The target was an anti-sigma factor antagonist from Actinomycetospora.

Target sequence: MADLTISTEHAGDEVVVAVGGDLDYDSHTRLEAAIDAALHSAVGGSPGGLVLDLAAVTYCDSCGLRVLLGAHRRATEVGATFALRGAHGQPARALRLTGLDQVFG

Starting nanobody, numbered sequentially along the chain: EVQLVESGGGLVQPGGSLTLSCAASGFTFRLYAMAWYRQAPGKKRELVAGITVAGIPDYMDSVKGRFTISRDNAKNSVYLQMNSLRAEDTAVYYCATFRLAGGILTDVWGQGTLVTVSS

Backbone model:
Amino acid sequence: MADLTISTEHAGDEVVVAVGGDLDYDSHTRLEAAIDAALHSAVGGSPGGLVLDLAAVTYCDSCGLRVLLGAHRRATEVGATFALRGAHGQPARALRLTGLDQVFG
Amino acid sequence: EVQLVESGGGLVQPGGSLTLSCAASGFTFRLYAMAWYRQAPGKKRELVAGITVAGIPDYMDSVKGRFTISRDNAKNSVYLQMNSLRAEDTAVYYCATFRLAGGILTDVWGQGTLVTVSS
Repeated sequence: MADLTISTEHAGDEVVVAVGGDLDYDSHTRLEAAIDAALHSAVGGSPGGLVLDLAAVTYCDSCGLRVLLGAHRRATEVGATFALRGAHGQPARALRLTGLDQVFG
Repeated sequence: EVQLVESGGGLVQPGGSLTLSCAASGFTFRLYAMAWYRQAPGKKRELVAGITVAGIPDYMDSVKGRFTISRDNAKNSVYLQMNSLRAEDTAVYYCATFRLAGGILTDVWGQGTLVTVSS
């Protein structure tokens, strides 16, 4: 299985979480944890925006899609903007198929 | 009760063709995108083709030009025409749809139909 990779970068008031590999039943909890960490600082509070960069994601099943939907909800709860970037291939098809591309727009 | 029932699988030689059908019931079919997935033993279930509410198809790269997805809203059915079949297309094929309601994504799957491509 392709290992999930996650890296987090801060750019001004935004936090960018770059994701690679398979986002599925076996890996989705690791992304959930990274998103929670990105949205909740022990000292500085939440960022103004959360960006998930999916350019290196090769596979995304319904568990992965639910994590992305949850990220949108979590960002909204803390007043942060939310955006997806770079989805292509199967993940982009899955987003279009489920209508989530319209939700995240 | 929401149901998806696949049919049309079977044994075919390389280079052959099959048409898969999926009959849907228990929901307003025309309002939902439909998809075909496949799963070979020991492999992840993969999205083969999808078709949006508007009828716009999309395909995984390895099947482009060989497979065609279509829908018939009057018959509550989605189809997958598979041409130029290869051994690597051997899998159980599943019809699926996804429902987004109240911020909750749920998935609905058929039971699958087996396609075997073998000499």

All structures and effects on binding were computed, not measured, and reflect how a prediction model judged the interface.

The first variant carried L105V in CDR3 of the binder, where leucine lay against target L65 and R66 and made a backbone hydrogen bond to R66. It scored far below the starting design, which remained the parent. The variant could not be placed reliably on the target. Valine is shorter and branches closer to the backbone, so it may have been unable to reach the same helical surface.

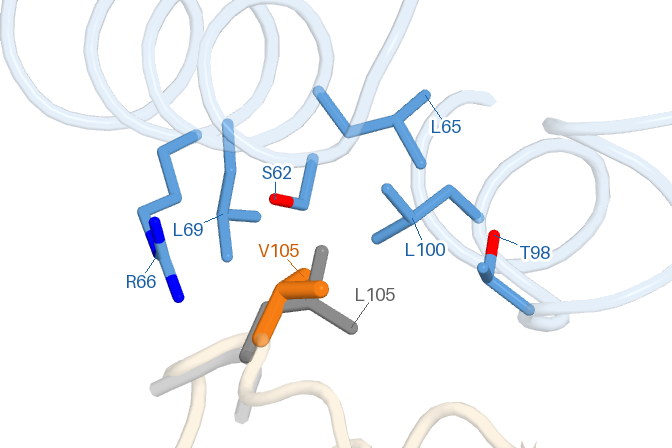
Close-up of L105V, with the old side chain in gray, the new one in orange and target residues, including L65, R66 and L69, in blue. Each close-up shows one of several predicted models, with close polar atoms joined by dashes; the text goes by what most predictions agree on, which may be fewer bonds.

T52N changed a CDR2 threonine that had no consistent contact with the target. The modelled interaction became much stronger, and this variant became the parent. N52 also made no lasting contact, but binder Y37 now rested against target L97, and binder L47 gained a backbone hydrogen bond to target R93. The effect was probably indirect, perhaps a change in CDR2 shape that let the neighboring framework sit better.

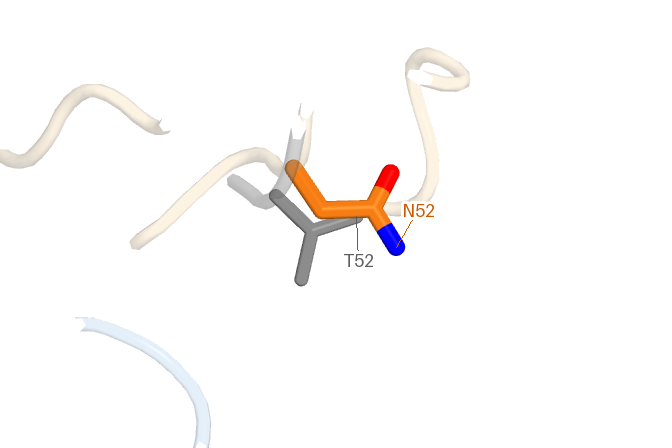
Close-up of T52N, with no target residue near enough to be drawn.

D107E lengthened a CDR3 aspartate that formed a hydrogen bond with target S62 and a salt bridge with target R66. The result was a predicted loss, and the parent was kept. Glutamate preserved both interactions. Elsewhere, binder D58 gained a salt bridge to target R93, binder M60 met target Q90, and the backbone hydrogen bond to R93 passed from binder L47 to binder Y59. These contacts did not clearly explain the loss, although fitting the longer side chain may have shifted the binder.

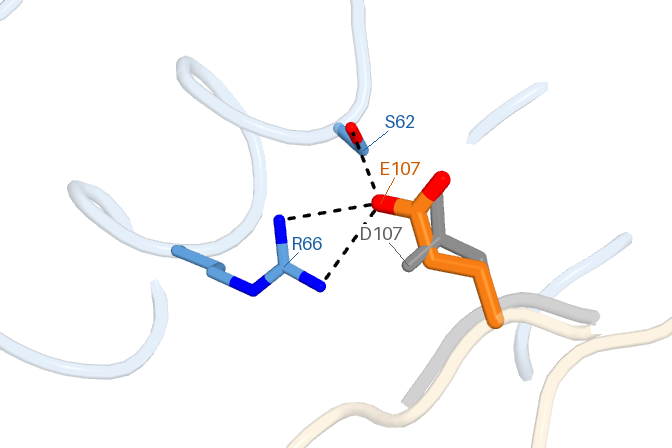
D107E beside target S62 and R66.

In CDR2, Y59W replaced a binder tyrosine that only grazed target R93. This variant fell far below the parent and was dropped. The model found no dependable binding arrangement, possibly because the larger indole ring disturbed the segment facing R93.

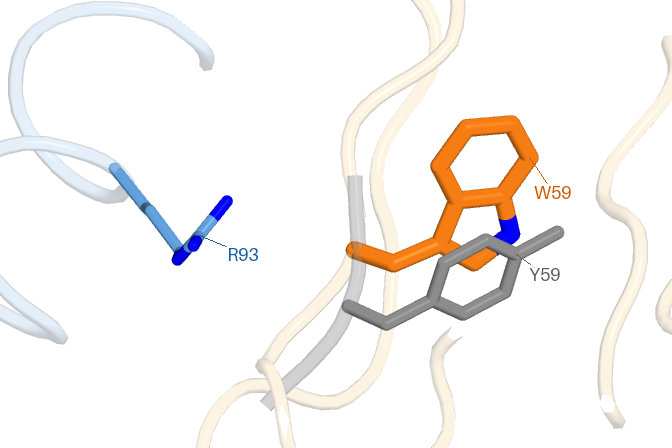
The binder mutation Y59W, shown with target R93.

M34Y placed an aromatic ring at a CDR1 position where methionine had marginal contact with target L97. A large predicted loss followed. Tyrosine remained just as peripheral, but binder Y37 and L47 both lost their packing against L97, and L47 lost its hydrogen bond to target R93. New contacts from binder D58 and Y59 to R93, and from binder M60 to target Q90, evidently did not compensate. Residue 34 usually points into the nanobody core, where a bulky ring could have distorted the binding face.

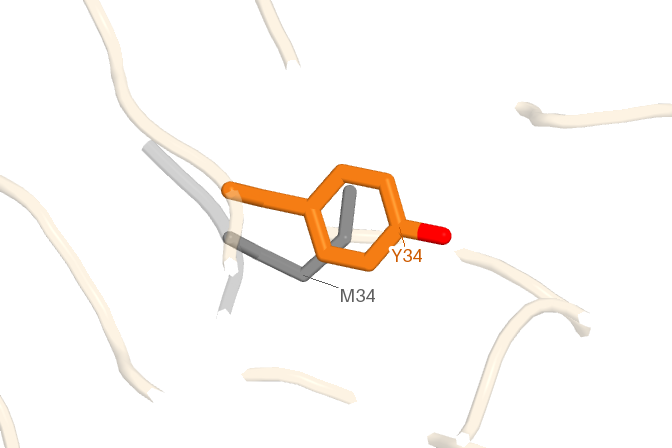
Close-up of M34Y, with no target residue within drawing range.

D58E extended the CDR2 aspartate that lay against target R93 and formed a salt bridge with target R96. The modelled interaction became much weaker. E58 kept the salt bridge but leaned on R96 instead of R93, and the contacts that binder Y37 and L47 had gained with T52N disappeared. Negative charge alone therefore seemed insufficient, and the shorter reach of aspartate probably suited these arginines better.

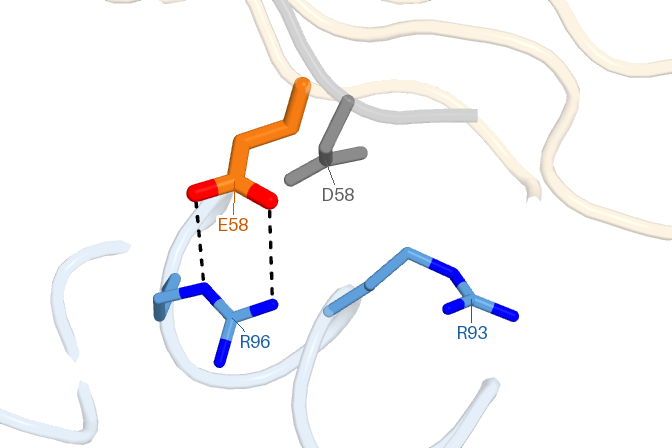
D58E with target R93 and R96.

M34I exchanged the CDR1 methionine at the fringe of target L97 for a branched aliphatic residue. The variant scored far below the parent, and its position on the target was uncertain. Since both tyrosine and isoleucine fared poorly, the flexible, unbranched methionine may have been needed for packing within the nanobody.

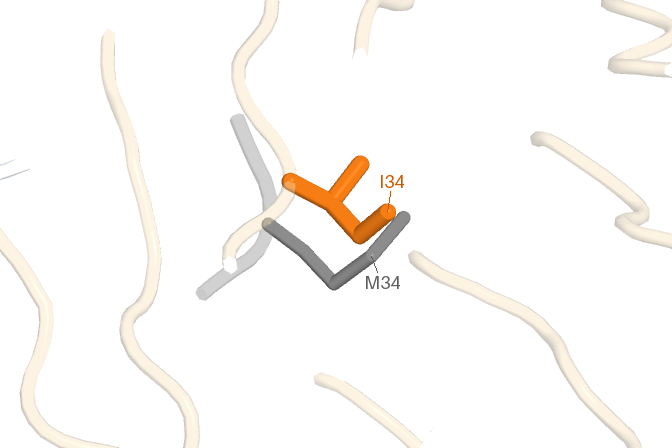
Close-up of M34I, with no target residue close enough to appear.

D58N removed the charge from the binder aspartate that touched target R93 and paired with target R96. The predicted loss was large, and no reliable complex emerged. Asparagine is similar in size to aspartate but cannot form a salt bridge. Together with D58E, this suggested that both charge and length mattered here.

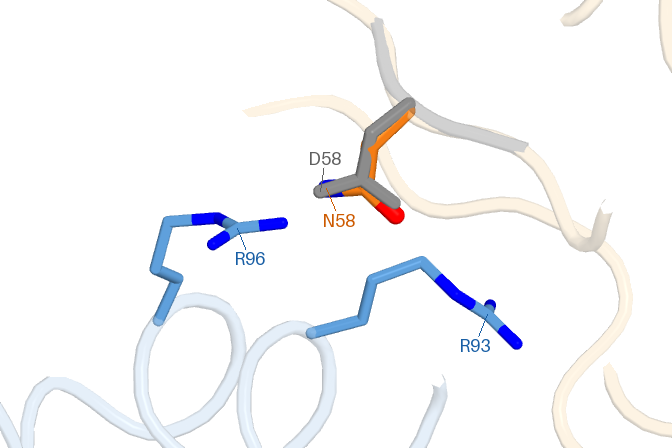
D58N laid onto the pose of the earlier design, with target R93 and R96.

A35W introduced tryptophan at a CDR1 position where alanine sat against target L97. It scored far below the parent, which still carried only T52N. The model did not settle on a binding mode. Alanine likely left room for L97 to approach the nanobody surface, and tryptophan would have filled that space.

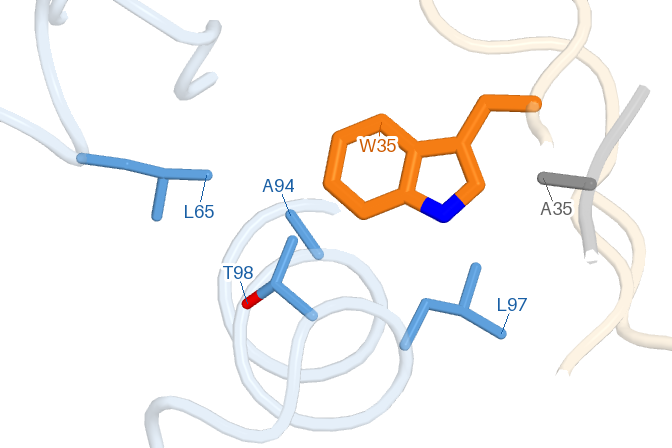
A35W among target L65, A94, L97 and T98.

G103W put tryptophan in place of a CDR3 glycine that only brushed target L69 and R73. The modelled interaction got stronger, and the mutation was carried forward with T52N in the new parent. W103 packed against target L69, H72 and R73. The broad indole probably covered helical surface that glycine had left exposed, since leucine, a histidine ring and the aliphatic part of arginine are all suitable partners for an aromatic side chain.

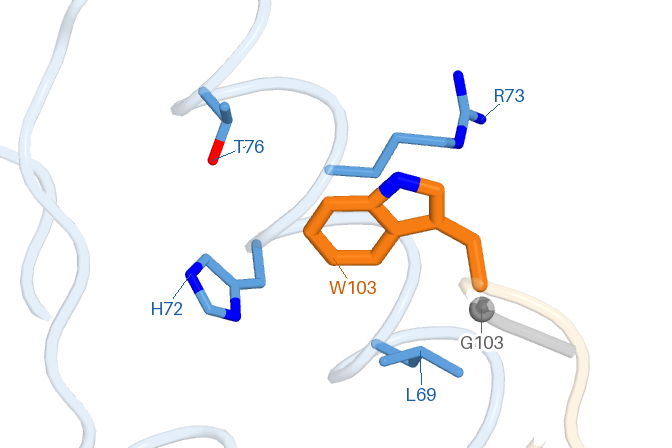
G103W with target L69, H72, R73 and T76.

T106Y altered a CDR3 threonine that made only glancing contact with target R66. The variant scored below the new parent and was not retained. Tyrosine engaged R66 no more closely. Binder M60 gained contact with target Q90 and binder D61 formed a salt bridge with target R93, while binder L47 lost its hydrogen bond to R93 and its packing against target L97. The ring apparently added little of its own and may have changed how the framework was seated.

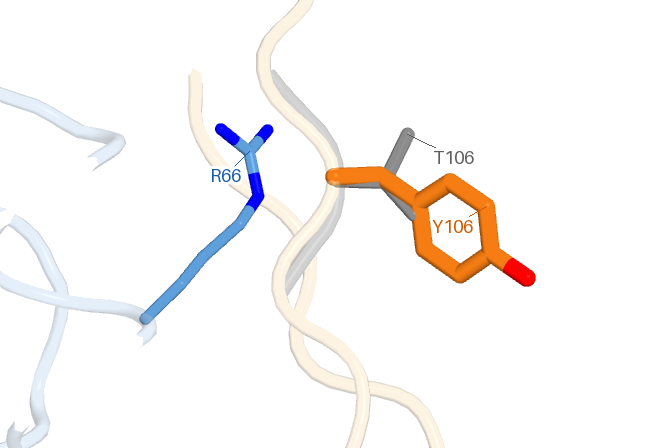
T106Y next to target R66.

D58N was then tested in the parent containing W103, where binder D58 lay against target R93 and formed salt bridges with both R93 and R96. The mutation produced a predicted loss. N58 had neither salt bridge and kept only a faint contact with R93, again pointing to a role for the charge. The penalty was smaller than before, perhaps because W103 helped hold the binder in place.

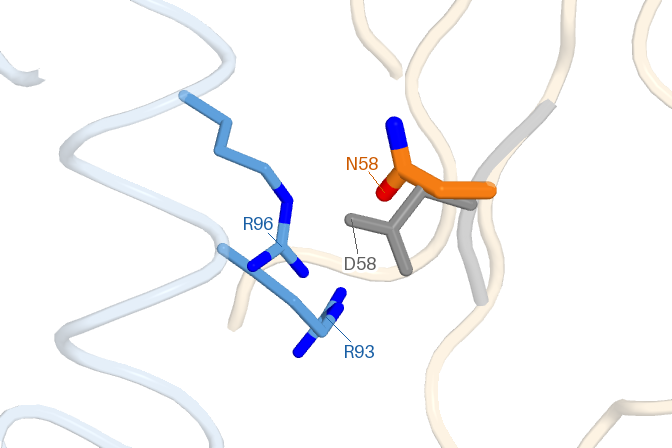
D58N with target R93 and R96.

D107N substituted a neutral amide for the CDR3 carboxylate that bonded to target S62 and R66. This variant ranked far below the parent and had no trustworthy placement on the target. Asparagine can still form hydrogen bonds, so the missing charge opposite R66 was the likeliest cause.

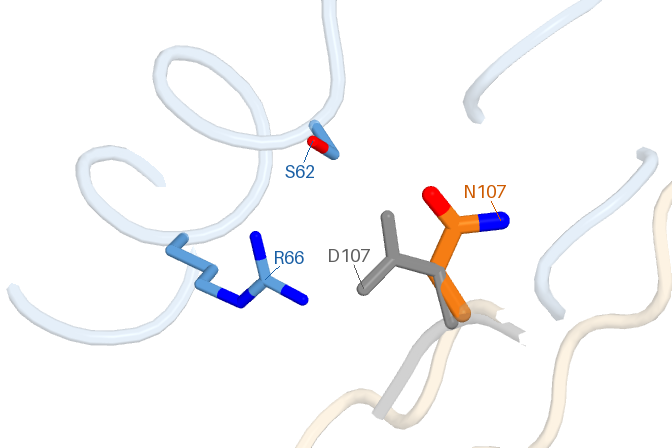
D107N shown with target S62 and R66.

D107G removed the same side chain altogether, including the group that reached target S62 and R66. The modelled interaction was again much weaker, with no well-defined complex. Glycine could offer no salt bridge and may also have loosened the loop. Of the replacements at this position, glutamate cost the least, suggesting that charge mattered most and length refined the fit.

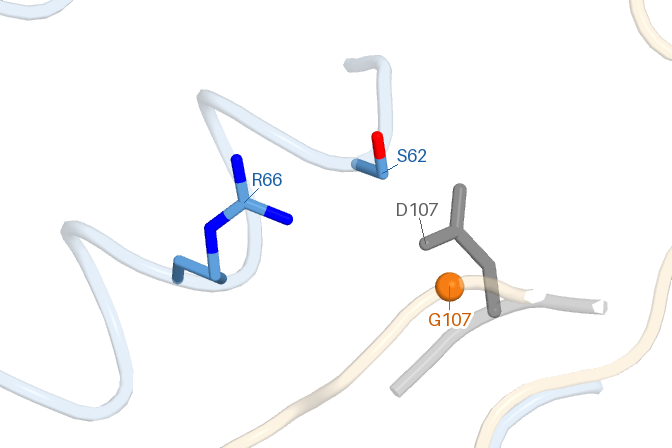
Close-up of D107G near target S62 and R66.

F98Y added a hydroxyl to the CDR3 phenylalanine that rested on target L97 and T98. The variant scored about level with the parent, and phenylalanine was kept. Y98 touched the same residues, so the shared aromatic ring probably supplied the packing, with the hydroxyl tolerated but of no evident benefit.

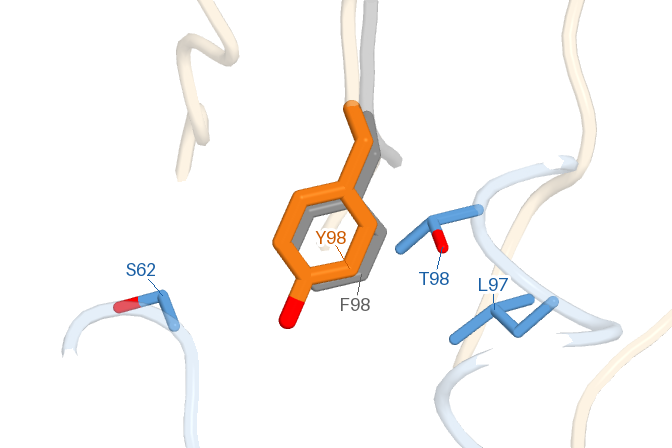
F98Y with target S62, L97 and T98.

G50R introduced a long, charged side chain at a CDR2 glycine that lightly touched target L97. The outcome was a large predicted loss, and the variant could not be positioned with confidence. Arginine may have crowded L97, and its positive charge could have been repelled by target R93 and R96.

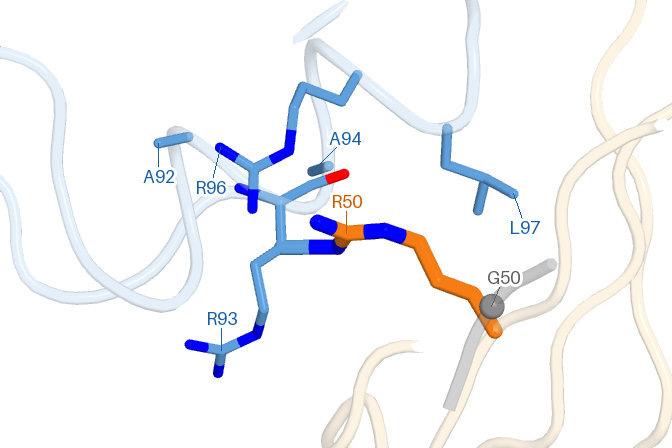
G50R and nearby target residues, including R93, R96 and L97.

A54G removed the methyl group of a CDR2 alanine that had no persistent contact with the target. The modelled interaction was essentially unchanged, and the parent was retained. G54 likewise stayed clear of the target, consistent with a methyl group that contributed little to the interface.

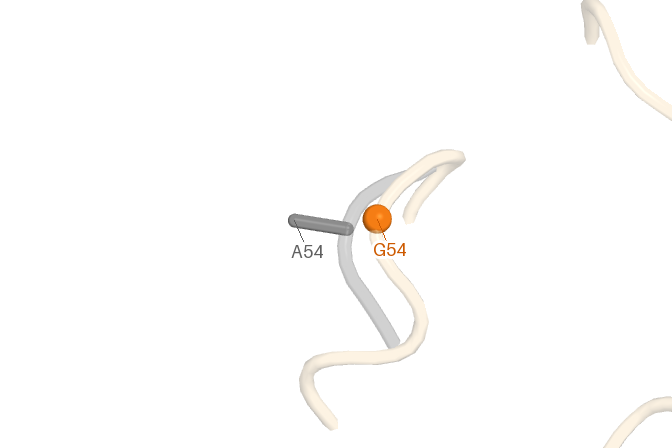
Close-up of A54G, with no target residue near enough to be shown.

The best design overall combined T52N and G103W. It scored far above the starting nanobody, although confidence in its predicted interface was only moderate.

Final sequence: EVQLVESGGGLVQPGGSLTLSCAASGFTFRLYAMAWYRQAPGKKRELVAGINVAGIPDYMDSVKGRFTISRDNAKNSVYLQMNSLRAEDTAVYYCATFRLAGWILTDVWGQGTLVTVSS

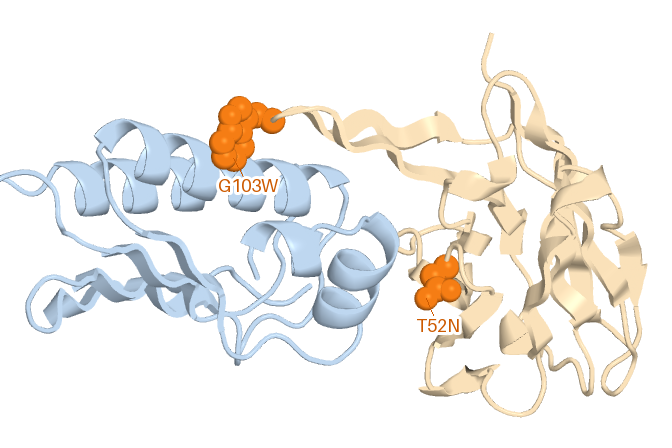
The whole final complex, with the target in pale blue, the binder in pale orange and the side chains that differ from the start as orange spheres.

Taken together, the predictions favored a binder that surrounded target L97 with a close-fitting, largely nonpolar surface, formed by binder A33, A35, Y37, L47 and F98. Small residues were preferred at binder positions 35 and 50, and either phenylalanine or tyrosine served at 98. Along the target helix spanning L65 to R73, the favored binder residues were leucine at 105 and a large aromatic at 103, while binder L100 contacted target L69 and L100.

The preferred partners for the target's arginines were short acidic side chains, with binder D58 facing R93 and R96, and binder D107 facing R66 and the nearby S62. In the final model, binder L47, V48 and Y59 also made backbone hydrogen bonds to target R93. Binder K44 paired with target D22 and D24, and both K44 and binder R45 contacted target Y59, although neither was varied. Away from direct packing, the predictions favored asparagine at binder position 52 and methionine at 34. They argued against neutralizing or lengthening D58 or D107, shortening L105, placing arginine at 50, or adding aromatic bulk at binder positions 34, 35, 59 and 106.